# Shaping a minibinder for a Kutzneria zinc-ribbon protein

A lone tryptophan sits on a strand of the target, a zinc-ribbon 15 domain-containing protein from Kutzneria. It belongs to a site rich in phenylalanines, with a polar region of serines and charged residues. The binder is a three-helix protein of 83 residues.

Target sequence: MFLLIWGFRRYVQQLLMTMLVCNNCHNPAAHGLRKFTTKFTLFFIPLFPVSSRYQLQCTYCGFVSELSKEQSQALVAQNDTAAQQQSVQPQLPQNLG

Starting binder: SSDDDDDDDRIIAKITAIVAGYEDPIRDVKEKLLRAERGEGSGEEVLADVARVAKAIAKEAAEVIRENGDDDDAEAIAAFLAA

Predicted starting complex, target first:
């Protein structure tokens, strides 16, 4: 058995799913905000993260936007505020990279 | 963005170079781990050896992440080192 003693493993966590108007297809659609964390792994144990990335994907057209940590945090905050007020329509962050 | 992809590649390459310097200690730990799985030697001693090598690598990697990476990742490595 060939054992890979160390390496990097990518982990995906969905941070939220929310309705947004897509900047690519212009449809209101569910968008998944996902955090990708790459961790250094030794003897199959993920030990510490070395990279974190954030992506927003439109579930209607499949378009993927890369977000900064700040943009991801802003979207989470916007979603929490919209949920409390129920009248505010969420929008994609305008400063997507 | 494309900048994040380039930063990831640079970070991974730098950490890979660090780990290359630990090839012999890692091999020694692997041999001890395989023996412990067969009931030979001390599993507790092997776990201590794994932690020692892991923290040595993390200490060097922390500088790479501090200089090139995400602040949250740098904090997580620091927490790992403190544990």
């Amino acid at each position: 058995m060939f054992l890979l003693i160390w390496g990097f493993r990518r982990y995906v966590q969905q941070l939220l799913m929310t309705m947004l108007v897509c900047n690519n297809c212009h449809n209101p659609a569910a968008h998944g905000l996902r955090k990708f964390t790459t961790k250094f792994t030794l003897f199959f144990i993920p030990l510490f993260p070395v990279s974190s990335r954030y992506q927003l994907q439109c579930t209607y057209c499949g378009f993927v936007s890369e977000l900064s940590k700040e943009q991801s945090q802003a979207l989470v905050a916007q979603n929490d505020t919209a949920a409390q007020q129920q009248s505010v329509q969420p929008q994609l962050p305008q400063n997507l990279g | 963005s494309s900048d994040d992809d380039d930063d990831d590649d640079r970070i991974i390459a730098k950490i890979t170079a660090i780990v290359a310097g630990y090839e012999d200690p890692i091999r020694d730990v692997k041999e001890k781990l395989l023996r412990a799985e067969r009931g030979e030697g001390s599993g507790e001693e092997v776990l201590a050896d794994v932690a020692r090598v892991a923290k040595a690598i993390a200490k060097e990697a922390a500088e790479v992440i501090r200089e090139n990476g995400d602040d949250d990742d740098a904090e997580a490595i620091a927490a790992f080192l403190a544990a």

All structures here are computed, so every effect on binding is a prediction rather than a measurement. Each candidate adds mutations to the baseline, the best binder so far, and is compared with it.

## The aromatic face and its polar border

Binder A58 rests against target F48, and binder F80 against target L47 and F48. What happens with A58F/F80E?

Result: The candidate ranks worse and is set aside. F58 still meets target F48, but E80 has no steady partner. Trading a ring for a charge beside nonpolar residues is a likely cost, though F58 may contribute.

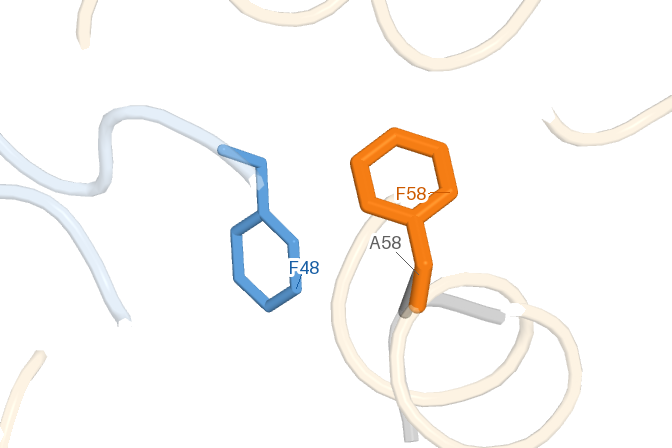
A58F beside target F48, with the old side chain gray, the new one orange and the target blue. Dashes in these pictures mark polar contacts in a single prediction; the description keeps to bonds found in a majority of the models.

Binder D8 forms a salt bridge with target R53 and a hydrogen bond with target S51, while binder A20 has no steady contact. What does D8E/A20E do?

Result: Computed binding goes up, and this becomes the baseline. E8 keeps both partners, adding a salt bridge to target R10 and a hydrogen bond to target T38. E20 only grazes target W6, so the longer reach at position 8 is the likelier cause.

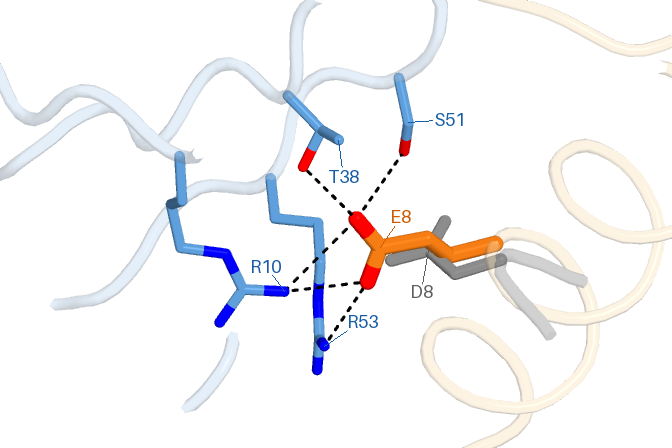
D8E among target R10, T38, S51 and R53.

How about D3N/L33I/A54S/I77V? Binder D3 has no steady partner. L33 brushes target L3 and F43, A54 brushes target L42, L47 and F48, and I77 leans on target F48.

Result: The ranking is about the same, so the baseline stays. I33 settles against target F43, V77 retains target F48, and S54 remains marginal. These modest changes seem to preserve the fit.

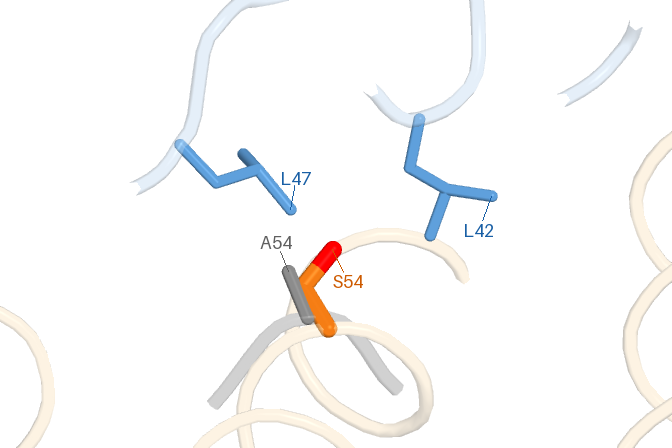
A54S near target L42 and L47.

In a binder loop, D70 touches target S52, hydrogen-bonds to target Y54 and pairs with target K69. Binder A76 lies against target P49. What follows from D70N/A76P?

Result: The pair is expected to hurt and is dropped. Neutral N70 loses the salt bridge and hydrogen bond, a plausible cost. P76 keeps its contact, although proline may also strain helix 3.

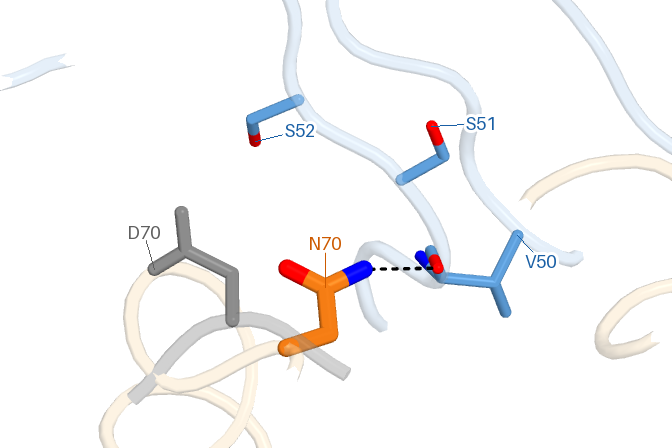
D70N near target V50, S51 and S52, with the old binder laid onto the new pose.

## Where helices 1 and 2 meet the target

Binder E8 and D70 hold their polar networks, I26 meets target I5 and L42, and A54 skims the nonpolar face. How does E8Y/I26Y/A54M/D70Y fare?

Result: It ranks far worse. No reliable bound arrangement emerges, so contacts cannot explain the outcome. Removing two acids while adding bulk may be too disruptive.

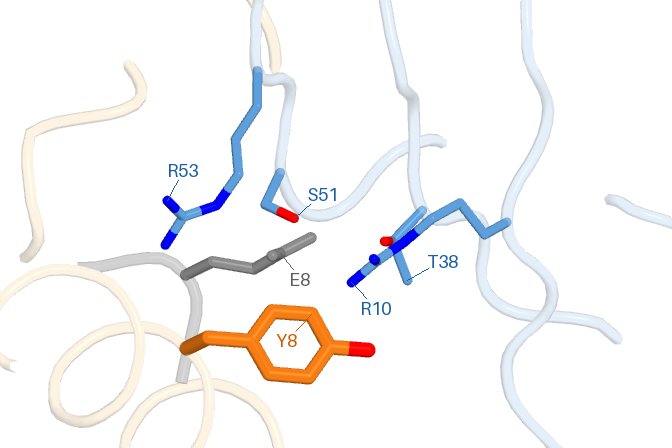
E8Y with target R10, T38, S51 and R53.

Binder I15 nestles against target F8 and V50, and binder V29 against target F43. What should we expect from I15W/V29I?

Result: Computed binding goes down sharply. Both positions keep their partners and W15 adds target F48, but binder E8 loses its bridge to target R10. The large ring may disturb how helix 1 sits, though its effect is not isolated.

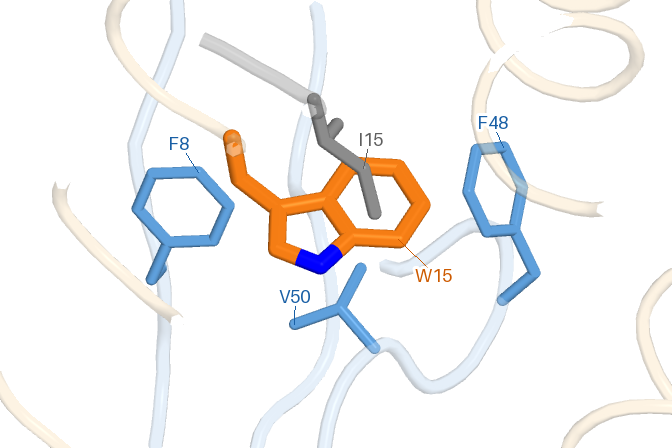
I15W beside target F8, F48 and V50.

What about A54I/D70L? Binder A54 lightly touches target L42, L47 and F48, while D70 engages target S52, Y54 and K69.

Result: These mutations are predicted to destabilize the complex. I54 now presses on both target leucines, but L70 rests on target S51 without the former polar bonds. Their loss may outweigh any added packing.

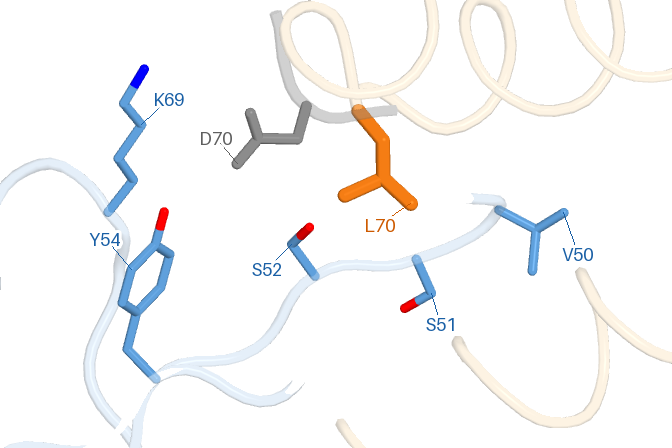
D70L with target V50, S51, S52, Y54 and K69.

Binder A58 sits on target F48, and D70 still pairs with target K69. Where do two tyrosines, A58Y/D70Y, leave the design?

Result: It ranks worse. Y58 keeps target F48, and Y70 lies on target S51 and S52 with no salt bridge. Binder I77 loses target F48 and binder E8 loses its bridge to target R53, suggesting that the rings unsettle other contacts.

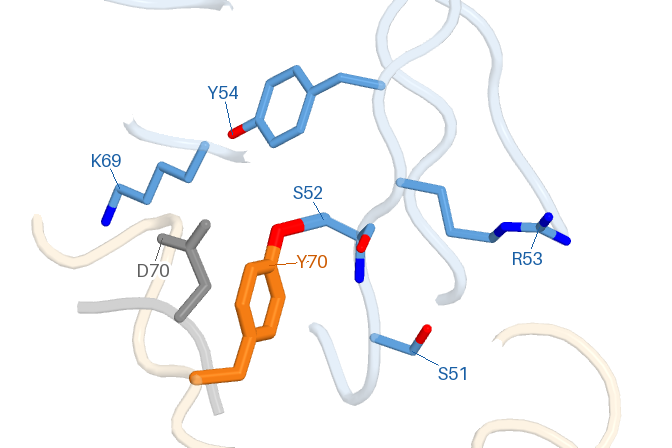
D70Y with target S51, S52, R53, Y54 and K69.

Binder V19 contacts target W6 and F40, A54 skims the target leucines, and A58 and A76 meet target F48 and P49 respectively. What comes of enlarging all four with V19M/A54W/A58I/A76F?

Result: Computed binding goes down steeply. Every new side chain finds nonpolar partners, but the binder shifts: its V29 and K30 leave target F43, and K30 also leaves target I5. The combined bulk probably cannot fit the original arrangement.

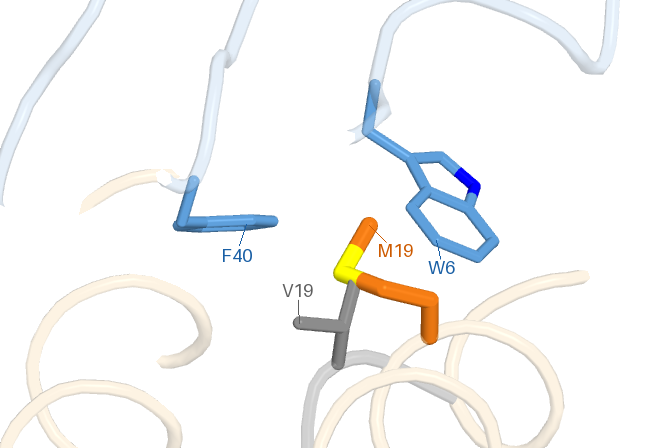
V19M beside target W6 and F40.

And I15D/V29F/E37W/A54Y? Binder I15 covers target F8 and V50, V29 meets target F43, E37 has no steady partner, and A54 makes only glancing contact.

Result: This candidate ranks far worse, with no dependable model of the complex. Burying a charge at position 15 and crowding position 54 are possible causes, but there are no contacts to check them against.

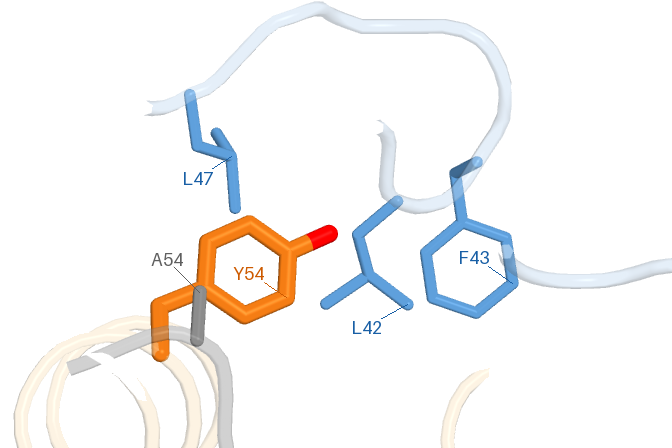
A54Y with target L42, F43 and L47.

## The binder's N-terminus and the patch around target F43

The baseline still carries only D8E/A20E. Binder D4 lies near target E66, D5 pairs with target R53, V19 meets target W6 and F40, and binder V50 touches target F43. What does D4S/D5S/V19T/V50Y bring?

Result: The candidate ranks better, and all four mutations carry forward. S4 replaces a like-charge encounter with a hydrogen bond to target E66. Y50 hydrogen-bonds to the backbone of target L42 and spreads over target L42, F43, I45 and L47. T19 keeps its partners, while S5 gives up the salt bridge. Relieved repulsion and the tyrosine's fit are both plausible contributors.

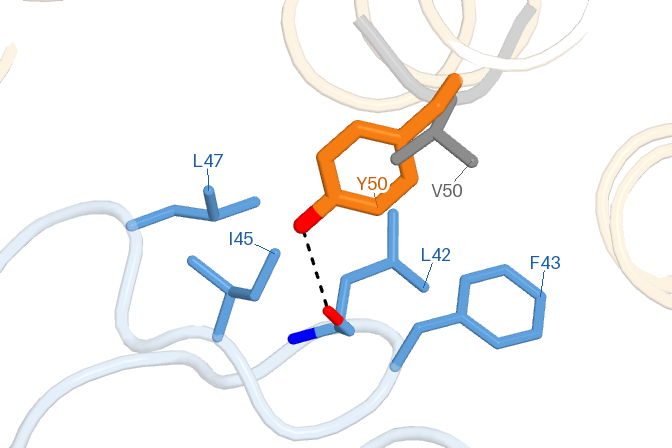
Binder V50Y among target L42, F43, I45 and L47.

Binder V46 has no steady target contact, and A54 only brushes the nonpolar face. Does V46A/A54S matter?

Result: Computed binding is essentially unchanged, and the baseline holds. S54 stays at the fringe of target L42 and L47. Binder Y50 loses its contact with L47, apparently at little cost.

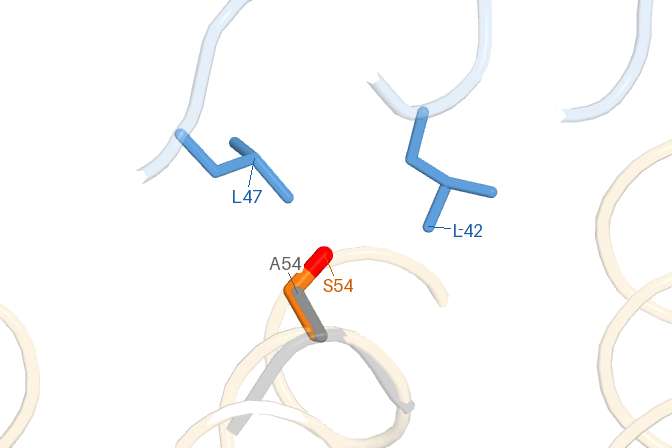
A54S beside target L42 and L47.

## Along the target's strands

Binder E8 bridges target R10 and R53, A54 skims the target leucines, A61 meets target F48, and D71 grazes target K69. How does E8T/A54W/A61F/D71Q compare?

Result: It is predicted to destabilize the complex greatly. T8 keeps target S51 but neither arginine. W54 and F61 both reach target F40, while binder T19 loses that residue and binder I26 loses target I5 and L42. Lost charge pairing and crowding probably combine.

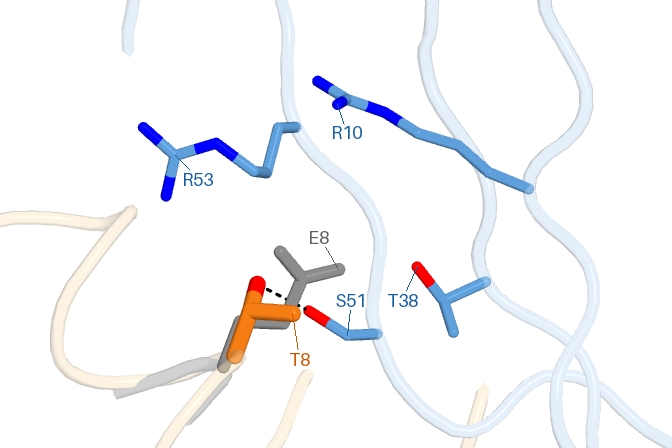
E8T with target R10, T38, S51 and R53.

What of I12V/K30M/I65L/D70Q? Binder I12 touches target F8, K30 lies along target I5 and F43, I65 meets target V50, and D70 pairs with target K69.

Result: Computed binding goes down. The first three positions keep their partners, whereas Q70 has no lasting contact. That makes the missing aspartate the leading suspect.

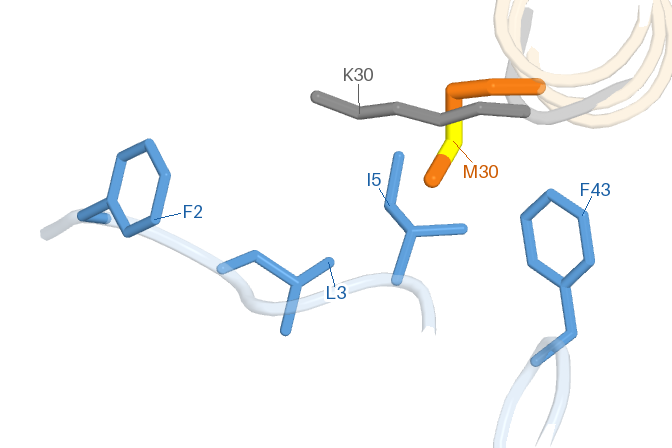
K30M near target F2, L3, I5 and F43.

Binder E8 holds both target arginines, I26 and Y50 share target L42 and F43, and F80 covers target L47 and F48. Which way does E8Y/I26L/Y50E/F80W go?

Result: The set is expected to hurt. Y8 loses the salt bridges, L26 loses target F43, and E50 retains only F43. W80 adds a hydrogen bond to the backbone of target L47, seemingly too little to compensate.

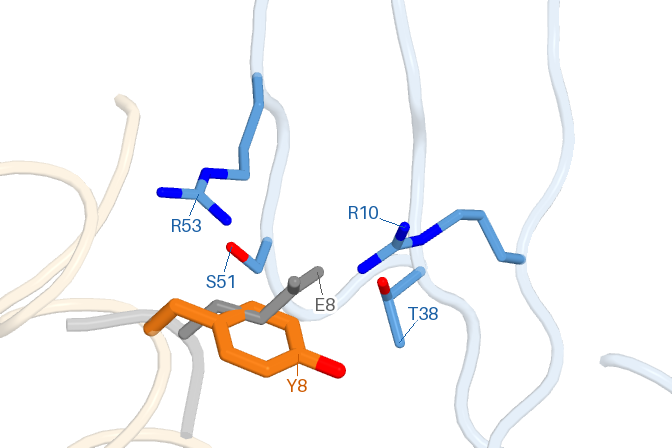
E8Y beside target R10, T38, S51 and R53.

## The binder's outer positions and acidic loop

Neither A17 nor V46 of the binder contacts the target steadily. What is the effect of A17E/V46A?

Result: The ranking hardly moves, and neither mutation is kept. Both new residues also lack steady partners, which probably explains the indifference.

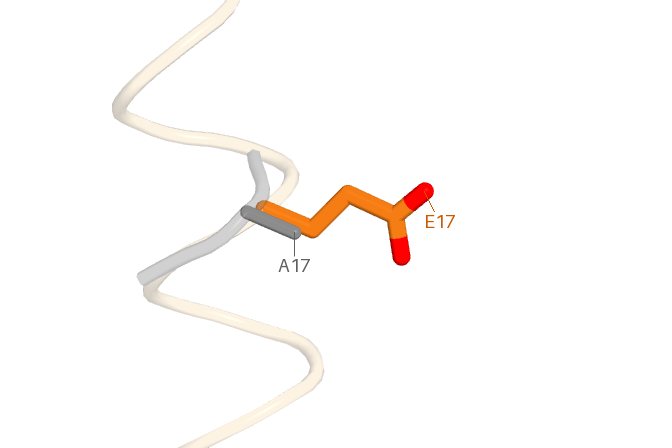
A17E, with no target residue close enough to draw.

Binder I26 touches target I5, L42 and F43. D70 and D72 pair with target K69, and D73 hydrogen-bonds to the backbone of target S51 and S52. What happens under I26A/D70F/D72S/D73Q?

Result: The candidate ranks far worse. Both salt bridges vanish, Q73 rests on target V50 and S51 without the hydrogen bonds, and A26 scarcely reaches the target. Losses in two separate regions likely add up.

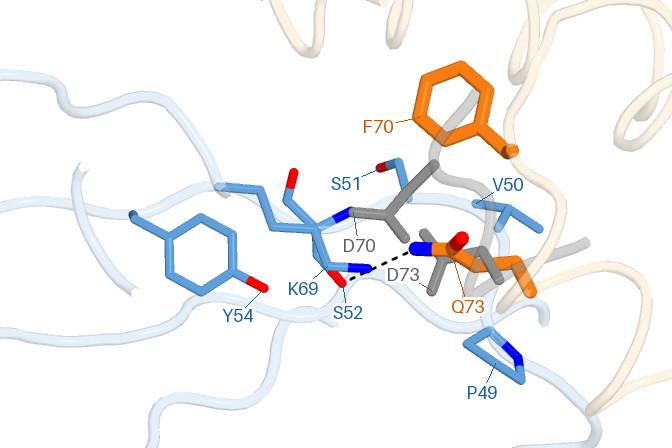
D73Q and D70F with target P49, V50, S51, S52, Y54 and K69.

Binder L33 leans on target F43, and A54 grazes target L42, L47 and F48. How does L33I/A54S rank?

Result: About level with the baseline, which stays. I33 and S54 reproduce the earlier contacts, presumably because their sizes change little.

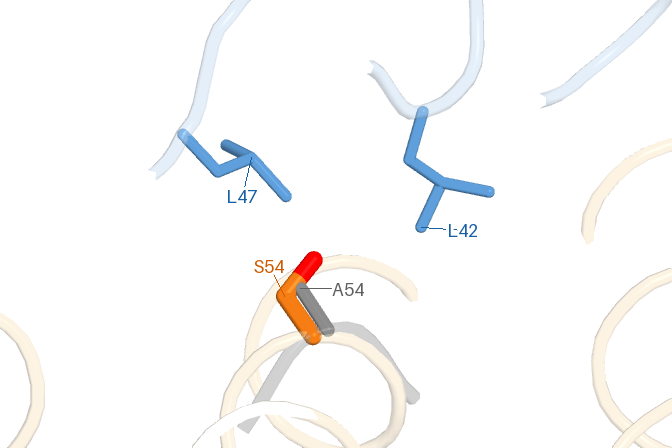
A54S next to target L42 and L47.

## The whole interface

The best design overall carries D4S/D5S/D8E/V19T/A20E/V50Y. It ranks better than the start, and its interface is predicted with confidence.

Final binder: SSDSSDDEDRIIAKITAITEGYEDPIRDVKEKLLRAERGEGSGEEVLADYARVAKAIAKEAAEVIRENGDDDDAEAIAAFLAA

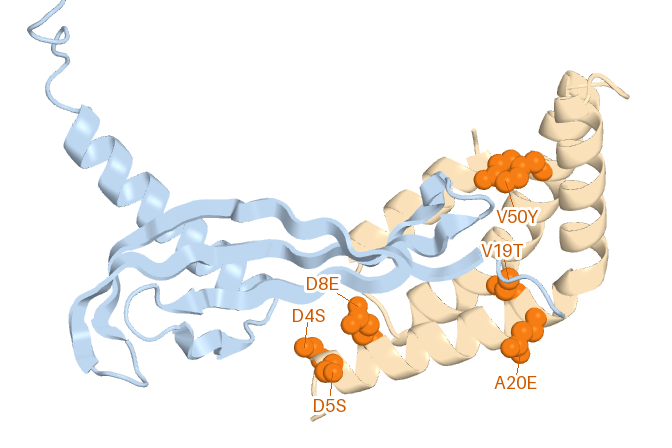
The final complex, with the target pale blue, the binder pale orange and side chains that differ from the start as orange spheres.

At the polar region, the predictions favor well-placed acids on the binder: glutamate at 8 for target R10 and R53, aspartates at 70 and 72 for target K69, and aspartate at 73 for target S51 and S52. Every candidate replacing E8 or D70 ranks lower, though each carries other mutations too. Near target E66, a neutral hydrogen-bonding residue at binder position 4 appears preferable to an acid.

On the nonpolar face, they favor moderate side chains at binder 12, 15, 16 and 19 against target W6, F8 and F40, and aliphatic packing from binder 26, 29, 30 and 33 around target F43. Rings appear to suit binder 50, where tyrosine offers both packing and a backbone hydrogen bond, and binder 80, over target L47 and F48.

They also favor keeping binder 54, 58 and 61 small, with serine tolerated at 54. The changes to avoid, judging from combined mutations, are extra bulk at those positions or at 15, and acids at 15, 50 or 80. A larger side chain often gains contacts of its own while the binder loses others elsewhere.